The starting design was a helical minibinder of 94 residues, and it had no convincingly modelled position on its target, a CdiI immunity protein domain-containing protein from Actinomycetes. The structures described here were computed, and every verdict on binding was drawn from those models rather than from measurement.

Target sequence: MDEAPSERLVDQRVRNRAIEVLEVLADGDAGLYAVGVNEYFNHFFDYVDDDLPHDWRGLSTYTQEEVTRIELVLDEMLAALKATANLTTEREVAASGWPKRIAPIAREALGVMTQRGRFDEEREEVEPSHR

Starting binder: RELPLPASENISAAQLRRRLSGAIQRKFMRKILEVVPDKVGSAEDVKLSPEDLAELAEVVAEVFREAGLEVSDEEAEEYARAYFAVLVERELRR

Predicted structure:
Amino acid sequence: MDEAPSERLVDQRVRNRAIEVLEVLADGDAGLYAVGVNEYFNHFFDYVDDDLPHDWRGLSTYTQEEVTRIELVLDEMLAALKATANLTTEREVAASGWPKRIAPIAREALGVMTQRGRFDEEREEVEPSHR
Amino acid sequence: RELPLPASENISAAQLRRRLSGAIQRKFMRKILEVVPDKVGSAEDVKLSPEDLAELAEVVAEVFREAGLEVSDEEAEEYARAYFAVLVERELRR
Repeated sequence: MDEAPSERLVDQRVRNRAIEVLEVLADGDAGLYAVGVNEYFNHFFDYVDDDLPHDWRGLSTYTQEEVTRIELVLDEMLAALKATANLTTEREVAASGWPKRIAPIAREALGVMTQRGRFDEEREEVEPSHR
Repeated sequence: RELPLPASENISAAQLRRRLSGAIQRKFMRKILEVVPDKVGSAEDVKLSPEDLAELAEVVAEVFREAGLEVSDEEAEEYARAYFAVLVERELRR
């Protein structure tokens, strides 16, 4: 490890991880059961949260339309987090109805993101070259 | 292995775990993404600089403080290492 990746290269990797978390949310209850309650929430907030030390909206690899759609997912995930704060099991969270409610919103954001797709994680690119 | 977490009247151990994991990732997501693609063999192979560890420990201390809990400097470092390792393991399994 002789050279740290550039800020742009890290941004390319972050975009790809955001797509992965949107895929989980887009699967609704199935996504919840696949990763568990803690990961369902925490993994998303790892990349999309107003408390981040960097402005997630300003990621160099997002378009404004992508930001707008991800903001809608964030609003719903914050509401779900608050509403399910006392629930500890996948069954309880699924029964709350929140994963089913979030899924179509995440699917819309995912659709916008996959129009441009994913970046290479080892080489800087102007436009994504991966799906 | 994860360290056990306390609870209080106002927060469960599960809620605190959720906050800790999120806060560590929020501060160090970019560091995780810098180091893991270089083919480390396990989470224990990832070395945090003293400066990064101190920053992570302060993140842990802030989460505990906001929850109305106390944590020693040594405990905060232990939690920081443990939960950072969990996040690295997630990246290694991709």

Each variant was made from, and compared with, the best design up to that point, called the parent.

## Variant 1: L33G/R94S

L33G/R94S appeared to lower predicted affinity. It removed the binder's Leu33 side chain from the first helix and the charge of Arg94 from the C-terminus. Glycine tends to destabilize helices, but neither design docked reliably enough to show a cause. The parent was kept.

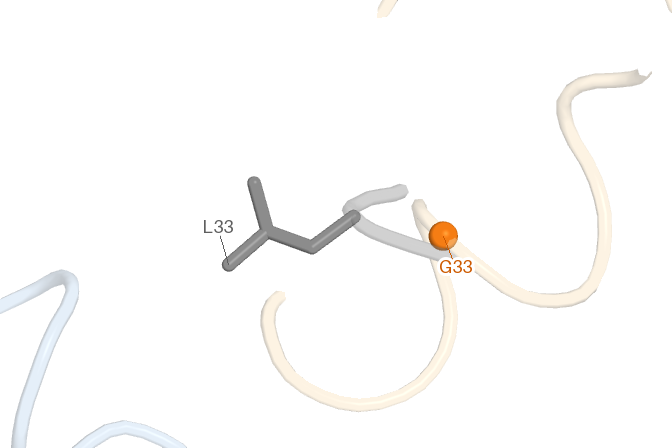
L33G, with the old binder laid onto the new pose, the old side chain in gray and the new residue in orange; target residues, blue in these close-ups, are too distant to appear. The close-ups each come from a single predicted structure, whose polar contacts are dashed; the text goes by what most predictions agree on, which may be fewer bonds.

## Variant 2: R30V/R90V

Introducing R30V/R90V decreased the computed affinity. Binder arginines in the first and third helices became short, uncharged valines. The placement remained uncertain, so the loss could not be assigned to either mutation, and both were dropped.

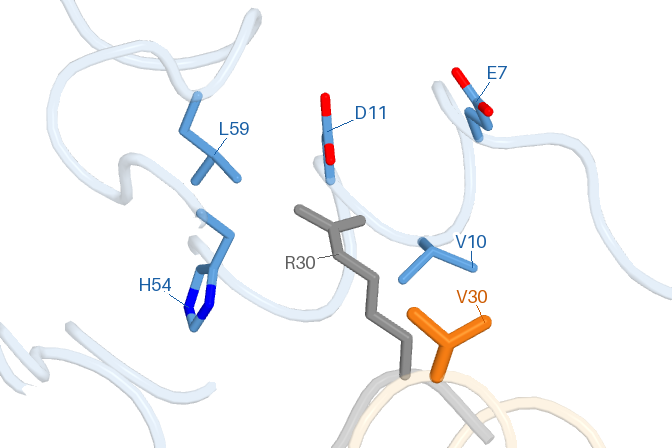
R30V beside target Glu7, Val10, Asp11, His54 and Leu59.

## Variant 3: E34D/R94Q

E34D/R94Q came out behind the parent in the predictions. It shortened an acidic side chain in the binder's first helix and neutralized the terminal arginine. Again there was no dependable interface to interpret, and the parent stayed.

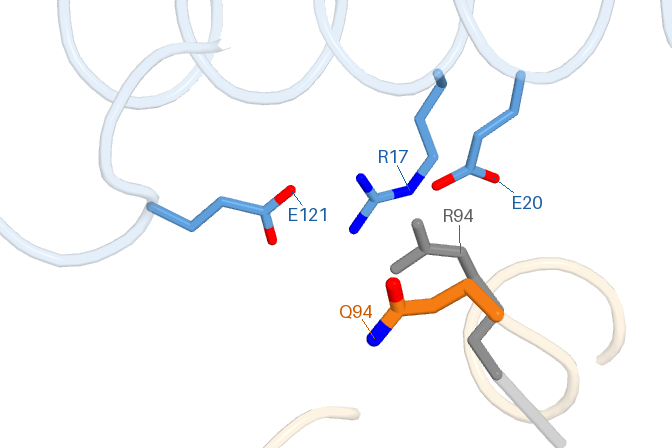
R94Q near target Arg17, Glu20 and Glu121.

## Variant 4: E91A

With E91A, the model pointed to looser binding. This single mutation suggested that Glu91, in the binder's third helix, was useful, although no partner for it could be identified without a settled pose. The glutamate was retained.

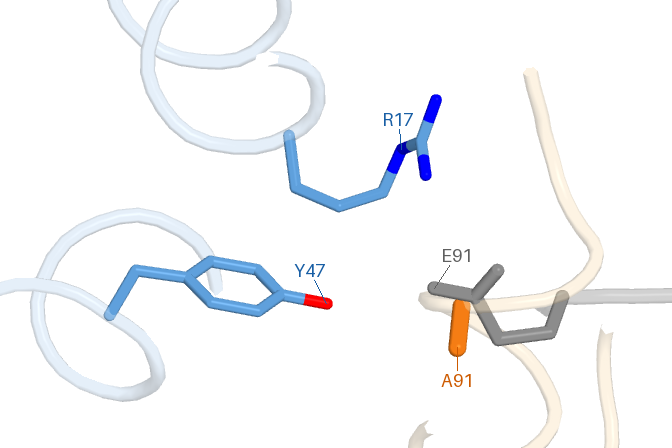
E91A near target Arg17 and Tyr47.

## Variant 5: S21K/P37V/D38E

The predicted consequence of S21K/P37V/D38E was a loss of affinity. All three mutations lay in the binder's first helix, adding a positive charge, replacing a proline and lengthening an acid. The complex stayed too ill-defined to explain the result, and none was kept.

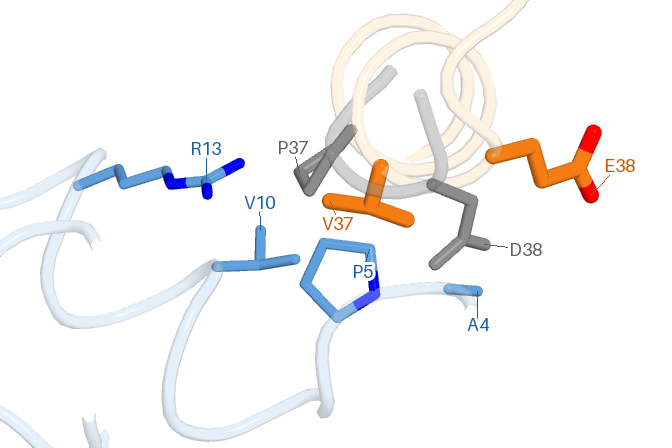
P37V and D38E near target Ala4, Pro5, Val10 and Arg13, with the old binder laid onto the new pose.

## Variant 6: E34A

E34A seemed to raise predicted affinity, and the binder now took up a credible pose. Ala34, in its first helix, rested against Pro5 of the target. A small nonpolar side chain plausibly suited the proline ring better than a charged glutamate, which is costly to strip of water. This variant became the parent.

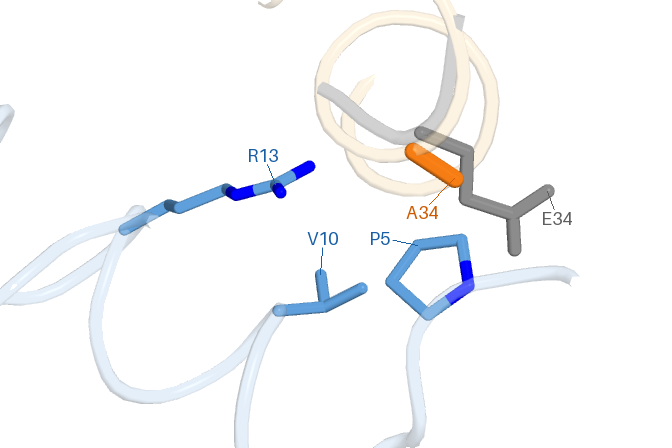
E34A beside target Pro5, Val10 and Arg13.

## Variant 7: R30K

Introducing R30K reduced the modelled affinity. The binder's Arg30 had formed a salt bridge with target Asp11, hydrogen-bonded to the backbone of Glu7 and lain against Val10 and His54. Lysine kept only Asp11 and Val10, and binder residues 14, 15 and 18 lost contacts too. Charge alone was apparently insufficient without arginine's broad guanidinium group, so Arg30 stayed.

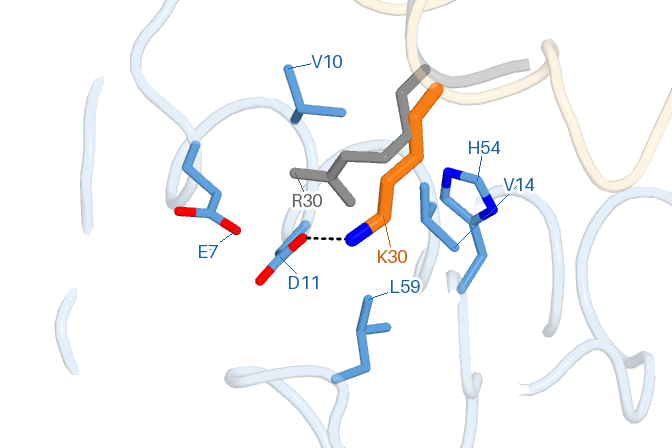
R30K among target Glu7, Val10, Asp11, Val14, His54 and Leu59.

## Variant 8: A34Y/E91R

A34Y/E91R fell far behind the parent in predicted binding, and the defined pose vanished. In the parent, binder Ala34 had touched target Pro5, while Glu91 had paired with target Arg17 and hydrogen-bonded to Tyr47. Tyrosine may have been too bulky, and Arg91 may have repelled Arg17, but the effects could not be separated. Both were discarded.

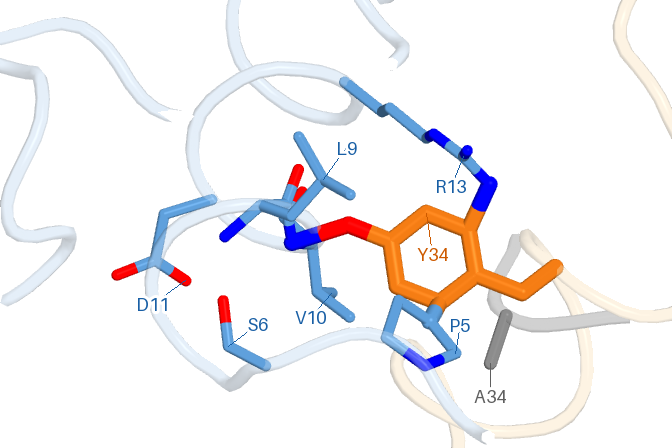
A34Y near target Pro5, Ser6, Leu9, Val10, Asp11 and Arg13.

## Variant 9: R17T

With R17T, predicted binding held about steady. The binder's own Arg17, in the first helix, had leaned on target Asn38, whereas threonine found no lasting partner. Elsewhere, binder Arg26 gained contact with target Asp46 and binder Ala14 left target Thr88. The Asn38 contact seemed dispensable, and the parent was unchanged.

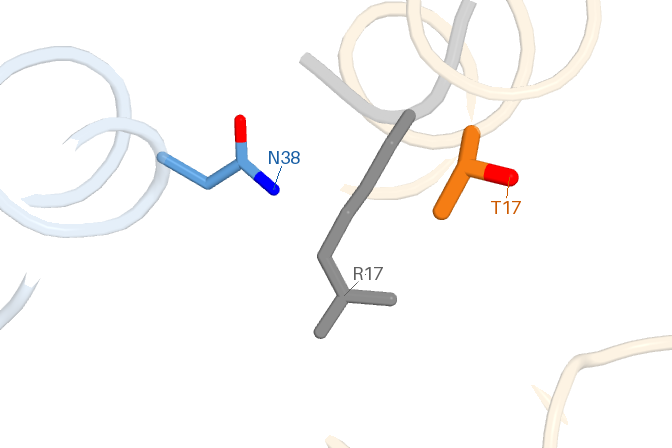
R17T beside target Asn38.

## Variant 10: S8N/R18F/M29A

For S8N/R18F/M29A, the computed result was a large gain in affinity. Binder Arg18 had lain against target Asn42 and Leu81 and hydrogen-bonded to the Leu87 backbone. Phe18 gave up that bond but extended the packing to Asn38 and Phe41, keeping the backbone hydrogen bond to Asn42. An aromatic ring plausibly suited this partly hydrophobic patch.

Binder Met29 had touched target Val14 and Tyr47, whereas Ala29 sat against Asp46. Binder Ser21 and Gln25 gained hydrogen bonds to target Asn42 and Asp46, respectively, although binder residues 15 and 17 lost contacts. Position 8, in a loop, had no persistent partner either way. No mutation could be credited alone, and all three passed into the new parent.

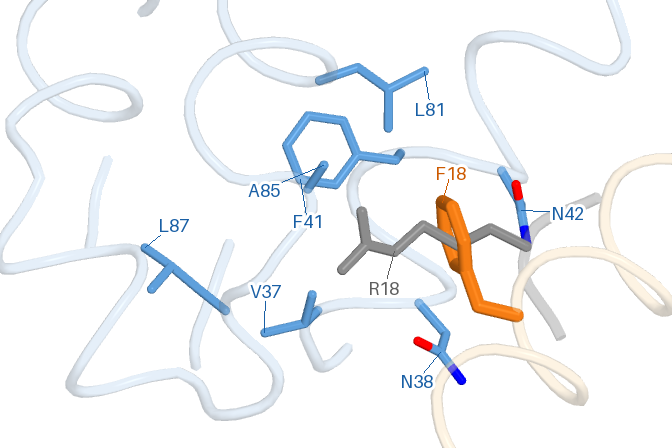
R18F among target Val37, Asn38, Phe41, Asn42, Leu81, Ala85 and Leu87.

## Variant 11: A29V

A29V appeared to leave predicted affinity much lower. Binder Val29 touched target Tyr47 as well as Asp46, yet the hydrogen bond from binder Ser21 to target Asn42 disappeared. Valine branches close to the backbone and is less comfortable in a helix than alanine, so it may have disturbed the helix's seating. Ala29 was kept.

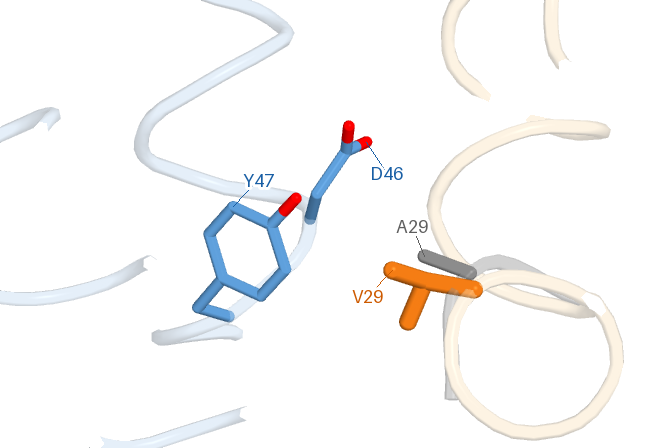
A29V against target Asp46 and Tyr47.

## Variant 12: R30E

Introducing R30E sharply decreased the computed affinity. In this parent, binder Arg30 formed salt bridges with target Glu7 and Asp11 and contacted Val10 and His54. Glutamate lost all of these and touched only Val14. It was probably repelled by the acids that had held arginine, and the mutation was rejected.

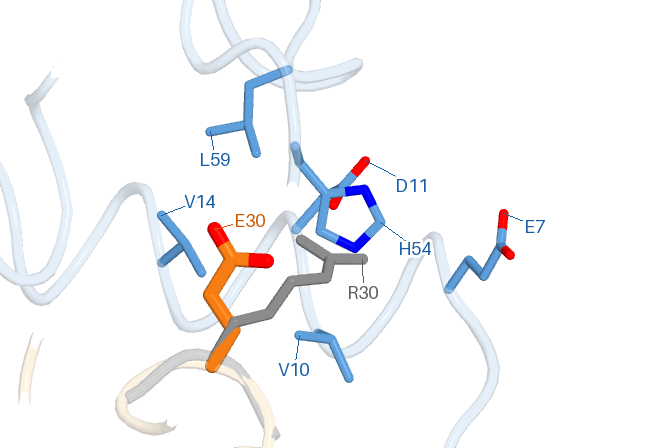
R30E near target Glu7, Val10, Asp11, Val14, His54 and Leu59.

## Variant 13: Q15R

Q15R came out far behind the parent in the model. Binder Gln15, in the first helix, had only grazed target Ala85, Asn86 and Thr88. Arginine settled against Ala85, while binder Ser21 lost its hydrogen bond to target Asn42. These modest changes did not readily explain so large a loss. Gln15 stayed.

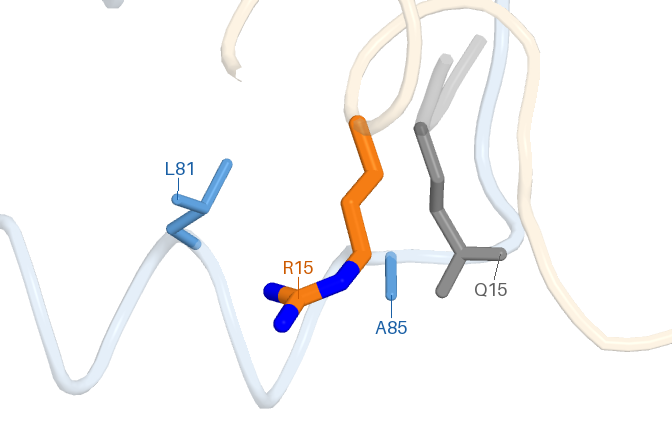
Q15R near target Leu81 and Ala85, with the old binder laid onto the new pose.

## Variant 14: Q25N

With Q25N, the prediction was tighter binding. Binder Asn25 touched and hydrogen-bonded to target Asp46, just as glutamine had. The gains lay elsewhere: binder Ala29 reached target Tyr47, and binder Arg90 formed a hydrogen bond to target His43. The shorter amide may have let the binder sit closer, and this variant became the parent.

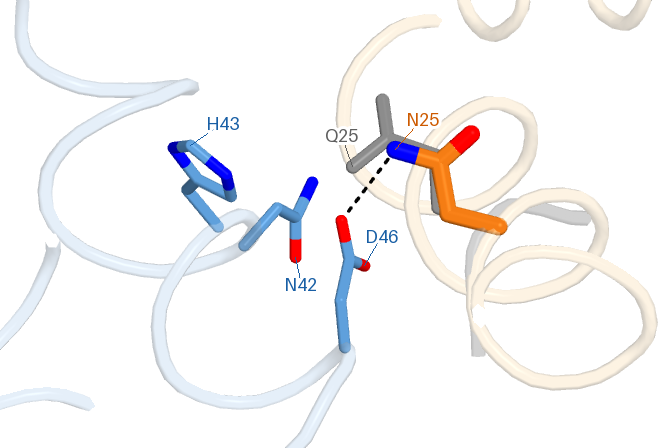
Q25N beside target Asn42, His43 and Asp46.

## Variant 15: R26K

The modelled consequence of R26K was weaker binding. Like arginine, binder Lys26 contacted target Phe45, Asp49 and Leu52 and formed a salt bridge with Asp49. However, binder Arg30 lost its salt bridge to target Glu7 and Arg90 its hydrogen bond to target His43. These distant losses perhaps outweighed a new pairing of binder Asp38 with target Arg13. The parent was retained.

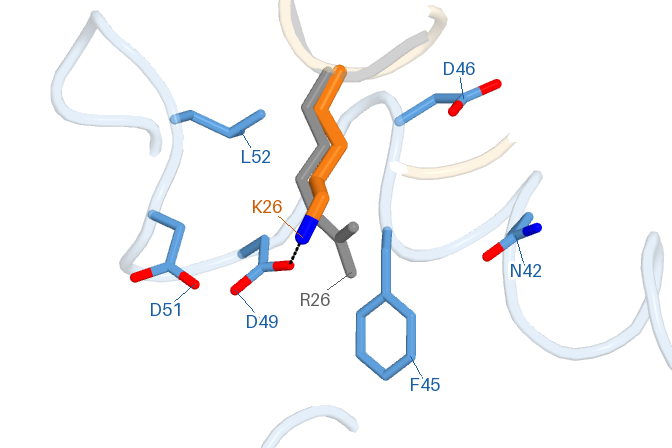
R26K among target Asn42, Phe45, Asp46, Asp49, Asp51 and Leu52.

## Variant 16: E91L

E91L seemed to lower predicted affinity greatly. The binder's Glu91 had formed a salt bridge with target Arg17, whereas leucine merely touched Tyr47. Neighbouring binder Arg90 lost its hydrogen bonds to target His43 and Tyr47, though it gained contact with Glu39, and binder Ala29 left Tyr47. Together with E91A, this suggested that the acid anchored the third helix, and it was kept.

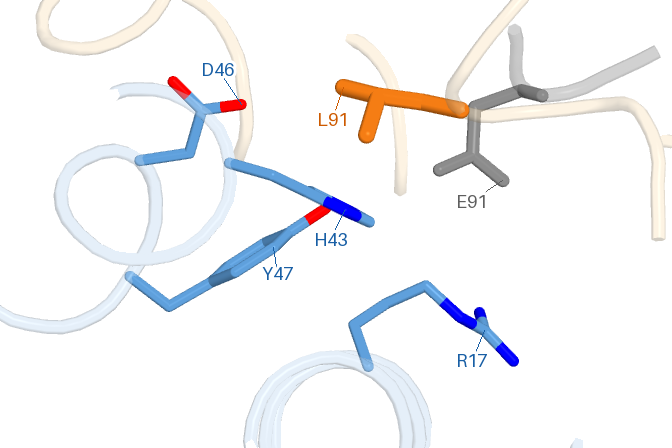
E91L near target Arg17, His43, Asp46 and Tyr47.

## Variant 17: S21E/R26K

Introducing S21E/R26K increased the predicted affinity. Binder Ser21 had by now only brushed target Asn42, whereas the longer Glu21 hydrogen-bonded to Asn38. Binder Lys26 gave up target Phe45 but kept Leu52 and formed salt bridges with Asp51 as well as Asp49. Binder Ala14 also regained target Thr88.

Because R26K alone had weakened predicted binding in the same parent, S21E made the difference, either directly or by changing how the lysine sat. S21E was never tried alone, and both mutations were carried forward.

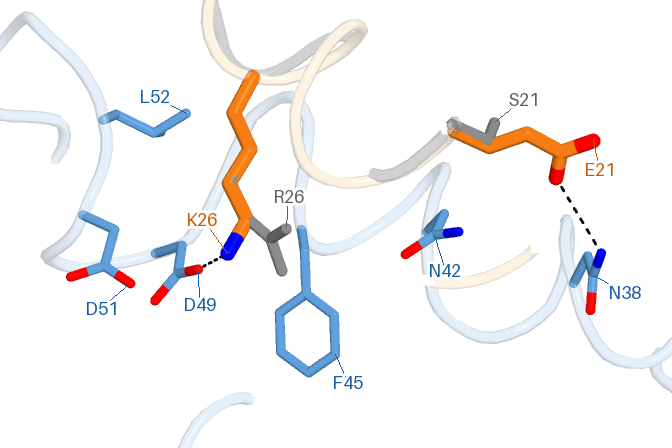
R26K and S21E near target Asn38, Asn42, Phe45, Asp49, Asp51 and Leu52.

## Variant 18: E70S

E70S came out about level with the parent in the predictions. Binder position 70 lay in a loop, and neither glutamate nor serine engaged the target consistently, which probably explained the indifference. The parent was kept.

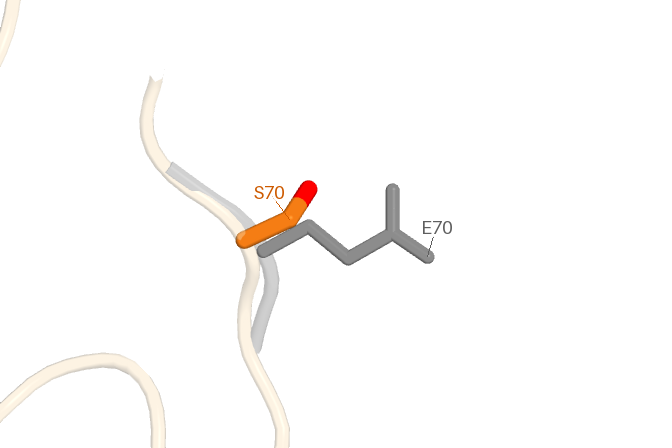
E70S, with no target residue near enough to be drawn.

## The resulting design

The best design was variant 17, carrying S8N/R18F/S21E/Q25N/R26K/M29A/E34A. Its predicted binding was far better than that of the starting design, and its interface was modelled with confidence.

Final binder: RELPLPANENISAAQLRFRLEGAINKKFARKILAVVPDKVGSAEDVKLSPEDLAELAEVVAEVFREAGLEVSDEEAEEYARAYFAVLVERELRR

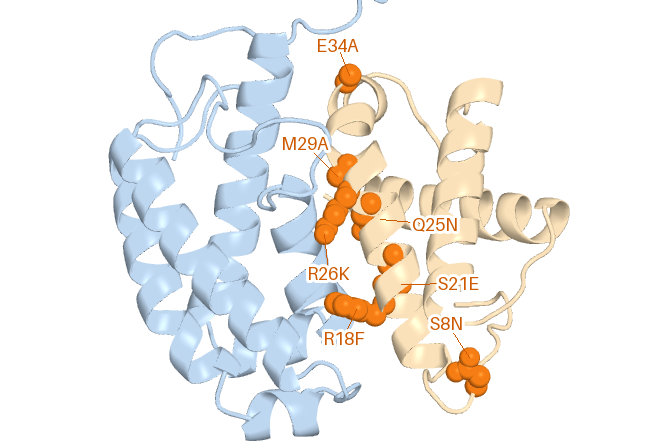
The whole final complex, with the target pale blue, the binder pale orange and the side chains that differ from the start as orange spheres.

The predictions favored a binder that laid its first helix along the target, supported by the end of its third helix. Charges needed matching partners: binder Arg30 with target Glu7 and Asp11, binder Glu91 with target Arg17, and a basic residue at 26 with target Asp49. Lysine was preferred at 26 only alongside Glu21, which reached target Asn38. Binder Arg90 engaged target His43, Asp46 and Tyr47, and Arg94 paired with target Glu20, although neither was varied alone.

Between the charges, the models favored compact side chains: alanine at 34 against target Pro5, alanine at 29 against Asp46 and Tyr47, and asparagine at 25 bonding to Asp46. Binder Phe18 covered the patch around target Phe41 and Leu81, though its contribution was never isolated, and Leu33 lay against target Arg13, Val14 and Arg17.

The changes to avoid, by these predictions, were replacing Arg30 even with lysine, removing the acid at 91, and placing valine at 29 or arginine at 15. Binder positions 17 and 70 tolerated the substitutions tried, with no predicted gain.